A nanobody against a plasmid stabilization protein

The starting design is a 121-residue nanobody that lays all three CDR loops against a largely β-stranded surface of its target, a plasmid stabilization protein from an unclassified member of the Chloroflexota.

Target sequence: MSGGRYRVELAPAAQRQLRKLPPGVAAGLRGPILALALEPRPPGATKLETSDFWRIRIGDIRVIYAIDDADAIVIVLRVARRSESTYRRVP

Starting nanobody: EVQLVESGGGTVQPGGSLRLSCEVSGTDLDYSRRGWDRQAPGKQRELVATISFFGRTKYADSVKGRFAISRDKDKNTVYLEMNNLKPEDTAVYYCDVSGYEDADGDGYKSWGQGTQVTVSS

The predicted pose of the binder on its target:
């Protein structure tokens, strides 16, 4: 095991979303996001069946990410609040 | 709105080759997984090939060594190179894209209208 650690990166969209959050909220996400380097599938992580991505929830915040086990990489794709748009997407 | 346009289908003899193309709009290849499915008349749709967000490829056993999936991020295009084609490869081939749309959702998967591949003996 080459150190047992994943490299965690933030995609550009996730970086922008994190910067838009209140500083206290953003600070609270740092620990859980960095922890993905040691355990990319922590308790409470959900595999998104359709997209083959993963989600963790931190209070009202959702972190969507992708895992590449072969190269030990995690890329955080999206950092967003709990969605309010569920009913708006009923066509 | 995600739109997918497949092209490159046609009729070939057994042992022939085709290259399918799929232009994708309305999403960024950097944030999606891409694939090809196929469906022959009277059969269930089956996965043919995928290329993951990280560029890792996966193939159905029936096409391994004969088909190759690739992508061009600059053109938002996904390709399927099909070599040594067999009559059992005859099907409508669908390009697909998977991603996410909502923080609480399971993501999405979309297909194009398909392109016919016919391998006639």
């Amino acid at each position: 095991m080459s150190g047992g650690r994943y490299r965690v990166e933030l995609a550009p969209a996730a970086q922008r979303q994190l910067r838009k959050l209140p500083p206290g909220v953003a600070a609270g996400l740092r620990g859980p996001i960095l922890a993905l380097a040691l355990e990319p599938r922590p308790p409470g992580a959900t595999k998104l069946e359709t997209s083959d991505f993963w989600r963790i929830r931190i209070g009202d915040i959702r972190v969507i990410y992708a895992i590449d086990d072969a190269d030990a990489i995690v890329i955080v794709l999206r950092v967003a609040r709990r969605s309010e748009s569920t009913y708006r997407r009923v066509p | 709105e995600v739109q997918l346009v497949e092209s490159g289908g046609g009729t070939v003899q057994p042992g022939g080759s085709l290259r399918l193309s799929c232009e994708v709009s309305g999403t960024d290849l950097d944030y999606s997984r891409r694939g090809w499915d196929r469906q022959a008349p009277g059969k269930q749709r089956e996965l043919v090939a995928t290329i993951s967000f990280f560029g890792r490829t996966k193939y159905a056993d029936s096409v391994k060594g004969r088909f190759a999936i690739s992508r061009d991020k600059d053109k938002n295009t996904v390709y399927l190179e099909m070599n040594n084609l067999k009559p059992e490869d005859t099907a409508v081939y669908y390009c697909d894209v998977s991603g996410y749309e909502d923080a609480d959702g399971d993501g999405y998967k979309s297909w194009g209208q398909g392109t016919q591949v016919t391998v006639s003996s």

Every structure and effect on binding here is computed rather than measured. Numbering runs sequentially along each chain, not by an antibody scheme, and residues are the binder's unless assigned to the target.

Y31 of CDR1 and F53 and F54 of CDR2 cover a hydrophobic patch around target I75 and L77, while R56 pairs with target D68 and D71. In CDR3, Y100 lies against target F53, I64 and R78, and the loop continues past target R55 and R62.

The first step, R33→T/Y100→S, is predicted to be detrimental to binding. No reliable pose emerges, so the new contacts are unknown. Removing two large interface side chains plausibly costs too much packing, and the starting design remains the running best.

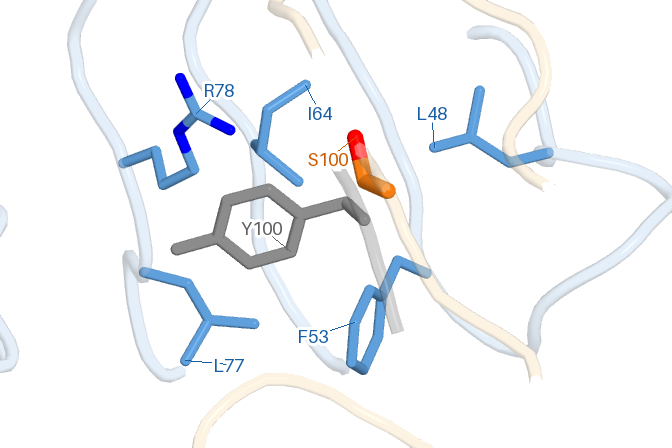
Y100→S near target F53, I64 and R78, with the old side chain gray, the new one orange and target residues blue. Throughout, dashed lines are the polar contacts of just the one model drawn; a bond that most other predictions lack is treated as absent in the text.

R33→K/F53→V appears to improve predicted binding and becomes the running best. Where arginine only rested against target D52, lysine forms a salt bridge. Valine keeps contact with target F53 but gives up target I75 and L77, and Y31 now reaches the former. Either mutation could account for the gain.

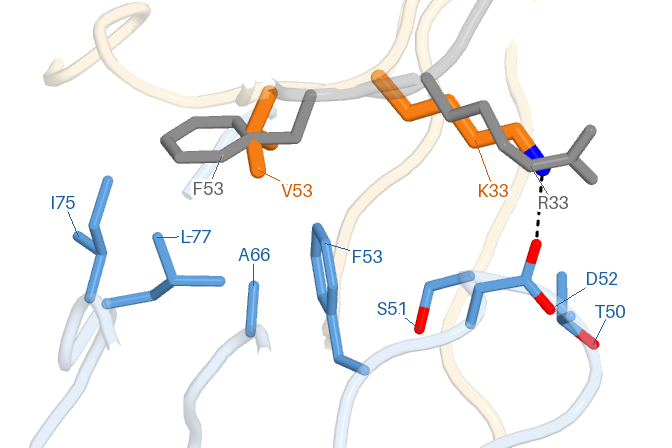
R33→K/F53→V with target D52, F53, I75 and L77.

With D28→K/F54→L, modelled target engagement falls below the running best. Lysine forfeits salt bridges to target R16 and R78, leucine retains only target D68 and I75 from the ring's broad footprint, and the pose shifts. Both charge reversal and reduced packing may contribute.

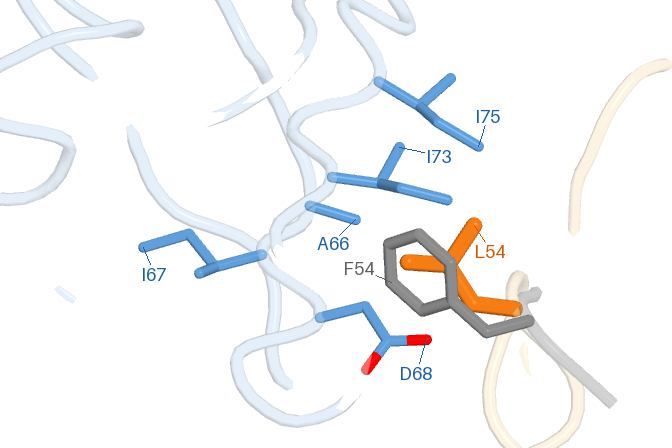
F54→L with target A66, I67, D68, I73 and I75.

Under L29→I, predicted affinity is essentially unmoved. Neither isomer touches the target consistently, which probably explains the indifference. Leucine stays.

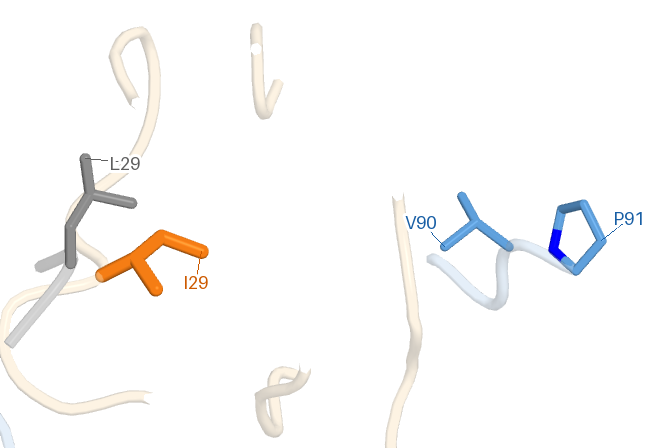
L29→I with target V90 and P91.

The computed verdict on Y31→L/A103→P is neutral, and neither is kept. Leucine holds target L77 but releases target A11, P12 and I75, and the K33 salt bridge disappears. Proline preserves alanine's contacts and adds target A80, perhaps compensating.

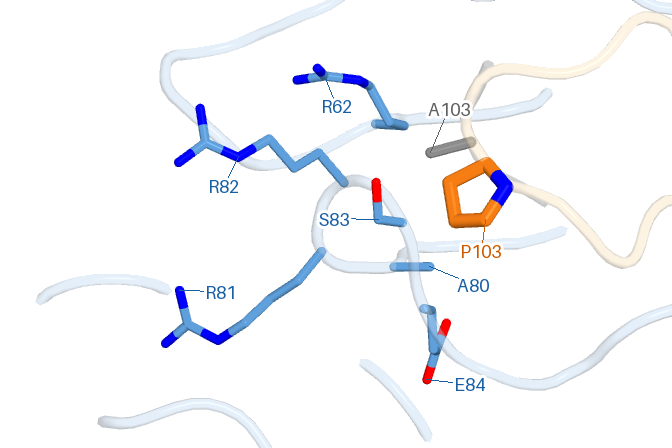
A103→P with target R62 and A80.

With D102→P/G105→D, the nanobody is predicted to bind more tightly, and both carry forward. D105 keeps glycine's backbone hydrogen bond to target R55, packs against that residue and adds a salt bridge to target R62. P102 has no persistent contact in the shifted pose. An acid suits this arginine-rich region, though proline may also help by stiffening the loop.

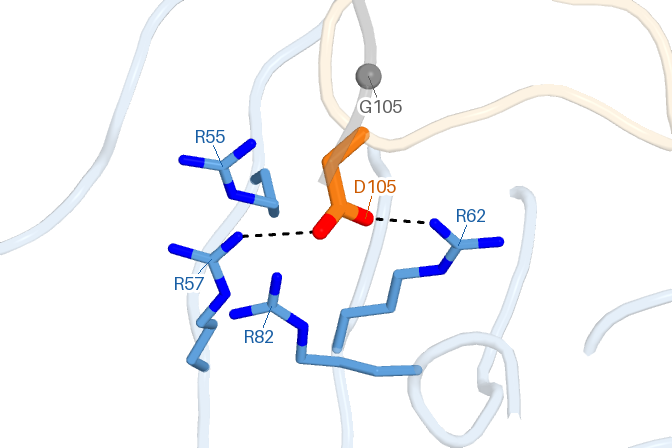
G105→D with target R55, R57 and R62.

For predicted binding, D106→S is beneficial and joins the running best. Aspartate only grazed target L48 and T50, and serine makes no lasting contact. The pose shifts, however, and Y100 gains packing against target L48 and R55 and a hydrogen bond to the latter. The benefit therefore seems indirect.

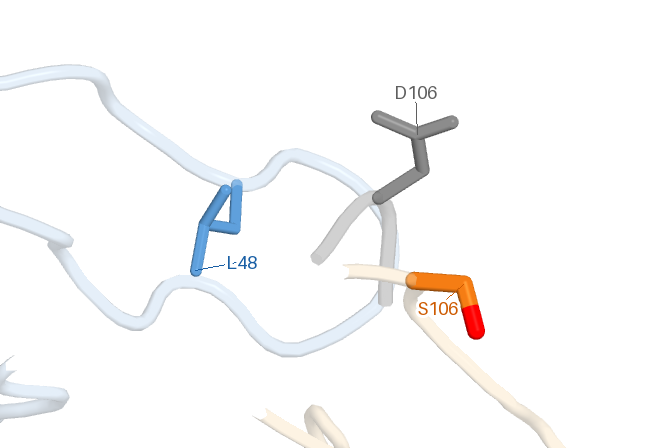
D106→S with target L48.

Y100→S, now alone, appears to impair modelled binding. The ring's contacts with target L48, R55 and I64 vanish along with its hydrogen bond, and serine merely brushes target R78. The pose moves and P102 and A103 lose contacts too, suggesting that tyrosine seats this stretch of CDR3.

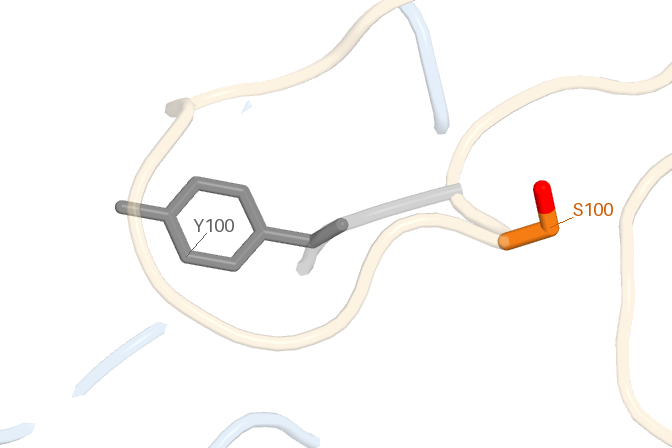
Y100→S, with the old binder laid onto the new pose.

A103→W reduces computed engagement relative to the running best. Tryptophan spreads over target R62 and A80 through R82 and hydrogen bonds to the target A80 backbone. Alanine's backbone hydrogen bonds to target S83 are lost, as is Y100 packing against target R55. The added surface apparently does not repay those losses.

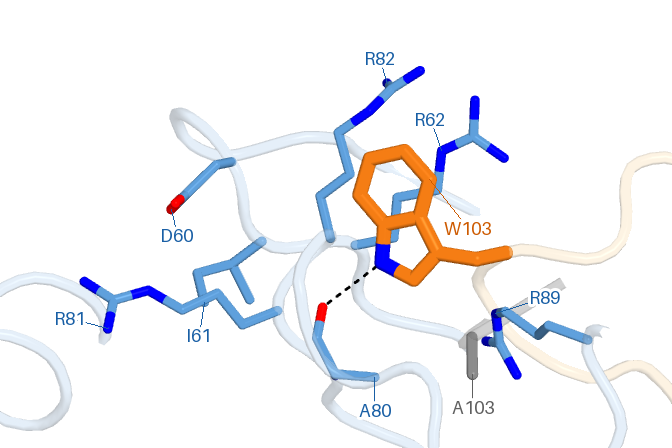
A103→W with target R62, A80, R81 and R82.

Under R34→L/A103→Q, predicted affinity moves upward, giving a new running best. Glutamine preserves the backbone hydrogen bonds to target S83, while position 34 makes no regular contact before or after. K33 gains target F53, but D28 loses its bridge to target R16. These contacts do not clearly explain the gain.

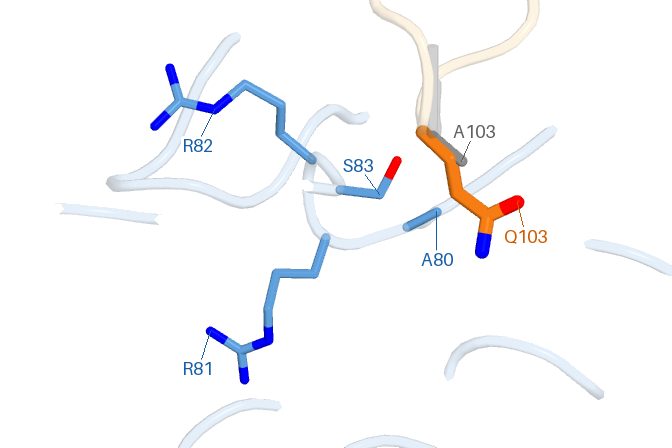
A103→Q with target A80, R81, R82 and S83.

For L29→V/K109→R, the computed verdict is neutral, and the running best stands. Position 29 still lacks a stable partner, and arginine skims target T50 just as lysine did.

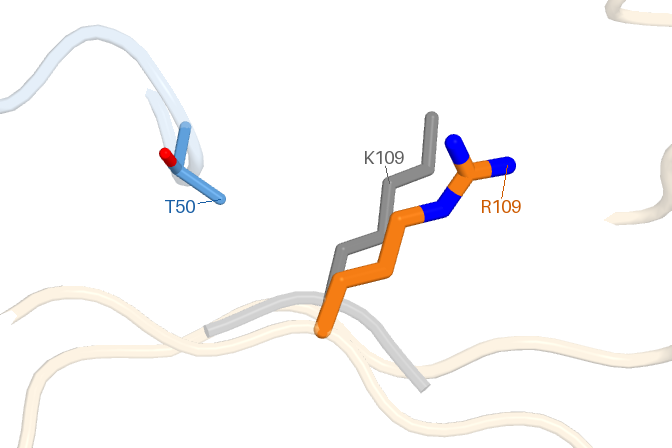
K109→R with target T50.

The S52→N/S106→E variant is expected to bind much like the running best and is not retained. Neither position engages the target steadily. New contacts from D105 to target R55 and from K109 to target T50 may offset losses at Y100, E101 and P102.

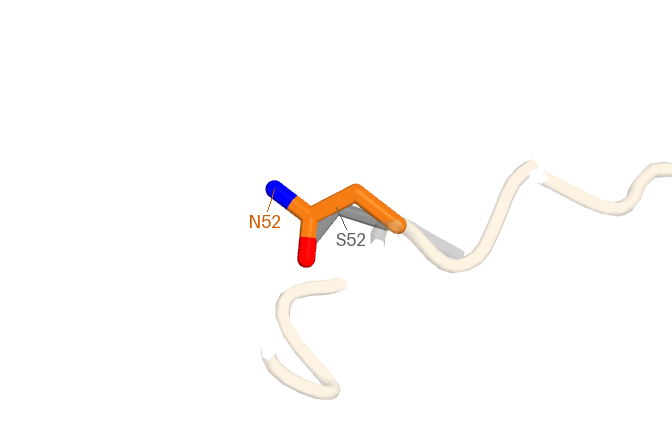
A close view of S52→N.

V53→I/P102→T is strongly detrimental to predicted binding. Isoleucine adds contacts with target A66 and I75. Proline, however, has by now settled against target R62, I64, R78 and A80, whereas threonine only glances off target S83. The Y100 hydrogen bond and the E101 bridge to target R78 also go. A disturbed CDR3 is a plausible cause, though isoleucine may share the blame.

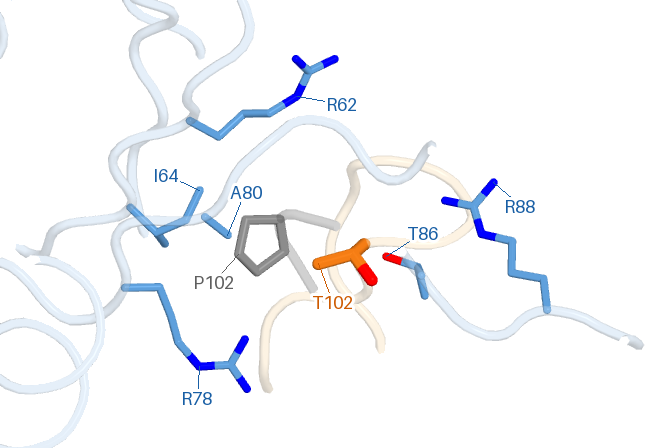
P102→T with target R62, I64, R78 and A80.

Y31→E/F54→L appears to impair modelled binding severely. Glutamate leaves the hydrophobic patch for a hydrogen bond to target Q17 and a salt bridge to target R78. In the altered pose, leucine slides toward target E9 and A11, and R56 loses its bridge to target D68. The new polar contacts seem a poor exchange for two aromatic rings.

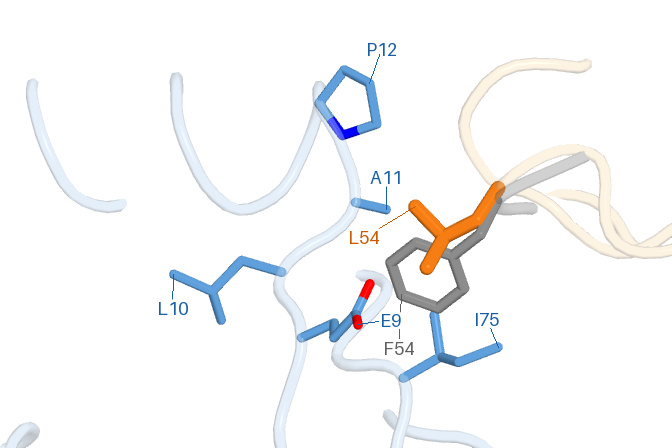
F54→L with target E9, A11 and I75, the old binder laid onto the new pose.

With E101→D/D104→S, computed engagement is comparable to the running best, which is retained. The shorter acid loses the bridge to target R78, and position 104 has no consistent partner either way. Y100 loses its hold on target R55 while D105 gains contacts there, possibly balancing the change.

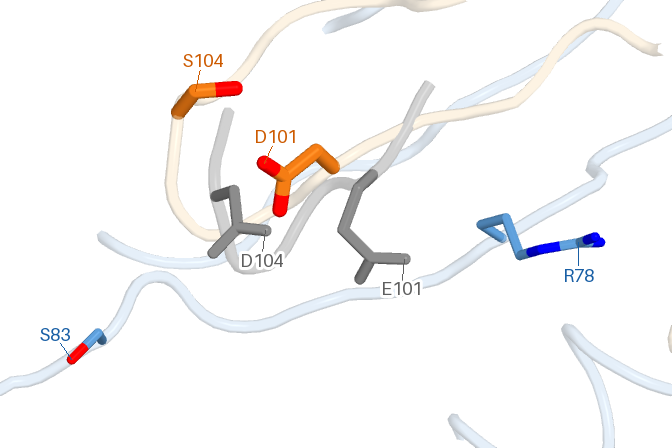
E101→D/D104→S with target R78 and S83.

Under Y108→K, predicted affinity moves downward. Tyrosine made only marginal contact with target T50, so direct packing explains little. E101 loses its bridge to target R78 and P102 separates from target I64, suggesting that Y108 supports the shape of CDR3.

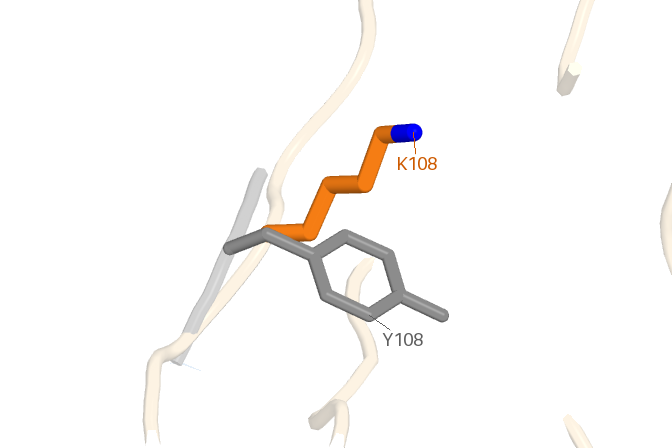
A close view of Y108→K.

The computed verdict on F54→W/Y100→F is a large loss. Tryptophan hydrogen bonds to target D68 but relinquishes target A66 and I73. Phenylalanine, lacking the hydroxyl, loses the bond to target R55 and lies against target F53, I64, L77 and R78. Y31 and K33 also lose packing. Either exchange may disturb the fit despite remaining aromatic.

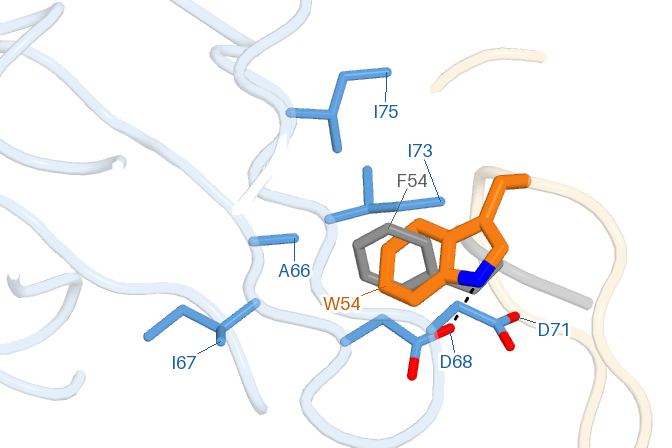
F54→W with target A66, D68, I73 and I75.

The overall best design carries R33→K/R34→L/F53→V/D102→P/A103→Q/G105→D/D106→S. It is predicted to bind far better than the start, with a confidently modelled interface.

Final nanobody: EVQLVESGGGTVQPGGSLRLSCEVSGTDLDYSKLGWDRQAPGKQRELVATISVFGRTKYADSVKGRFAISRDKDKNTVYLEMNNLKPEDTAVYYCDVSGYEPQDDSGYKSWGQGTQVTVSS

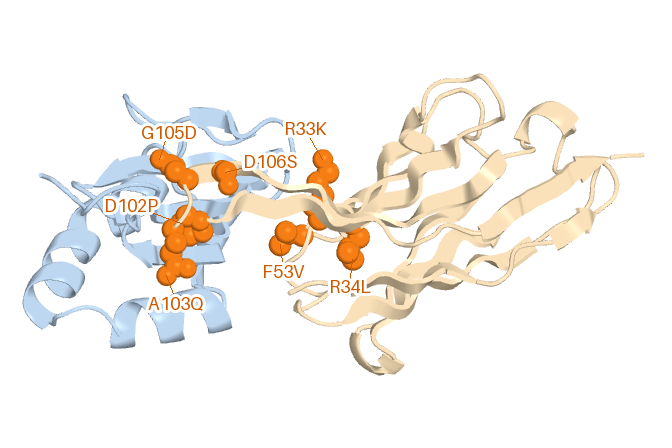
The final complex, with the target pale blue, the binder pale orange and side chains that differ from the start as orange spheres.

The predictions favor hydrophobic cover for the patch around target I75 and L77, supplied by Y31, a compact V53 and F54. Complementary charges flank it: K33 meets target D52, and R56 meets target D68 and D71. In CDR3 they favor tyrosine at 100 against target L48, R55 and I64, proline at 102, a residue at 103 that preserves backbone bonding to target S83, and an acid at 105 facing target R55, R57 and R62. Serine over aspartate at 106 and tyrosine over lysine at 108 are preferred despite little direct contact.

Single mutations argue against serine at 100 and tryptophan at 103. Paired mutations, whose effects cannot be separated, also caution against replacing F54 or P102, placing an acid at 31 or reversing the charge at 28. The recurring lesson of these predictions is that an added contact is worth little if it unseats the loops around it.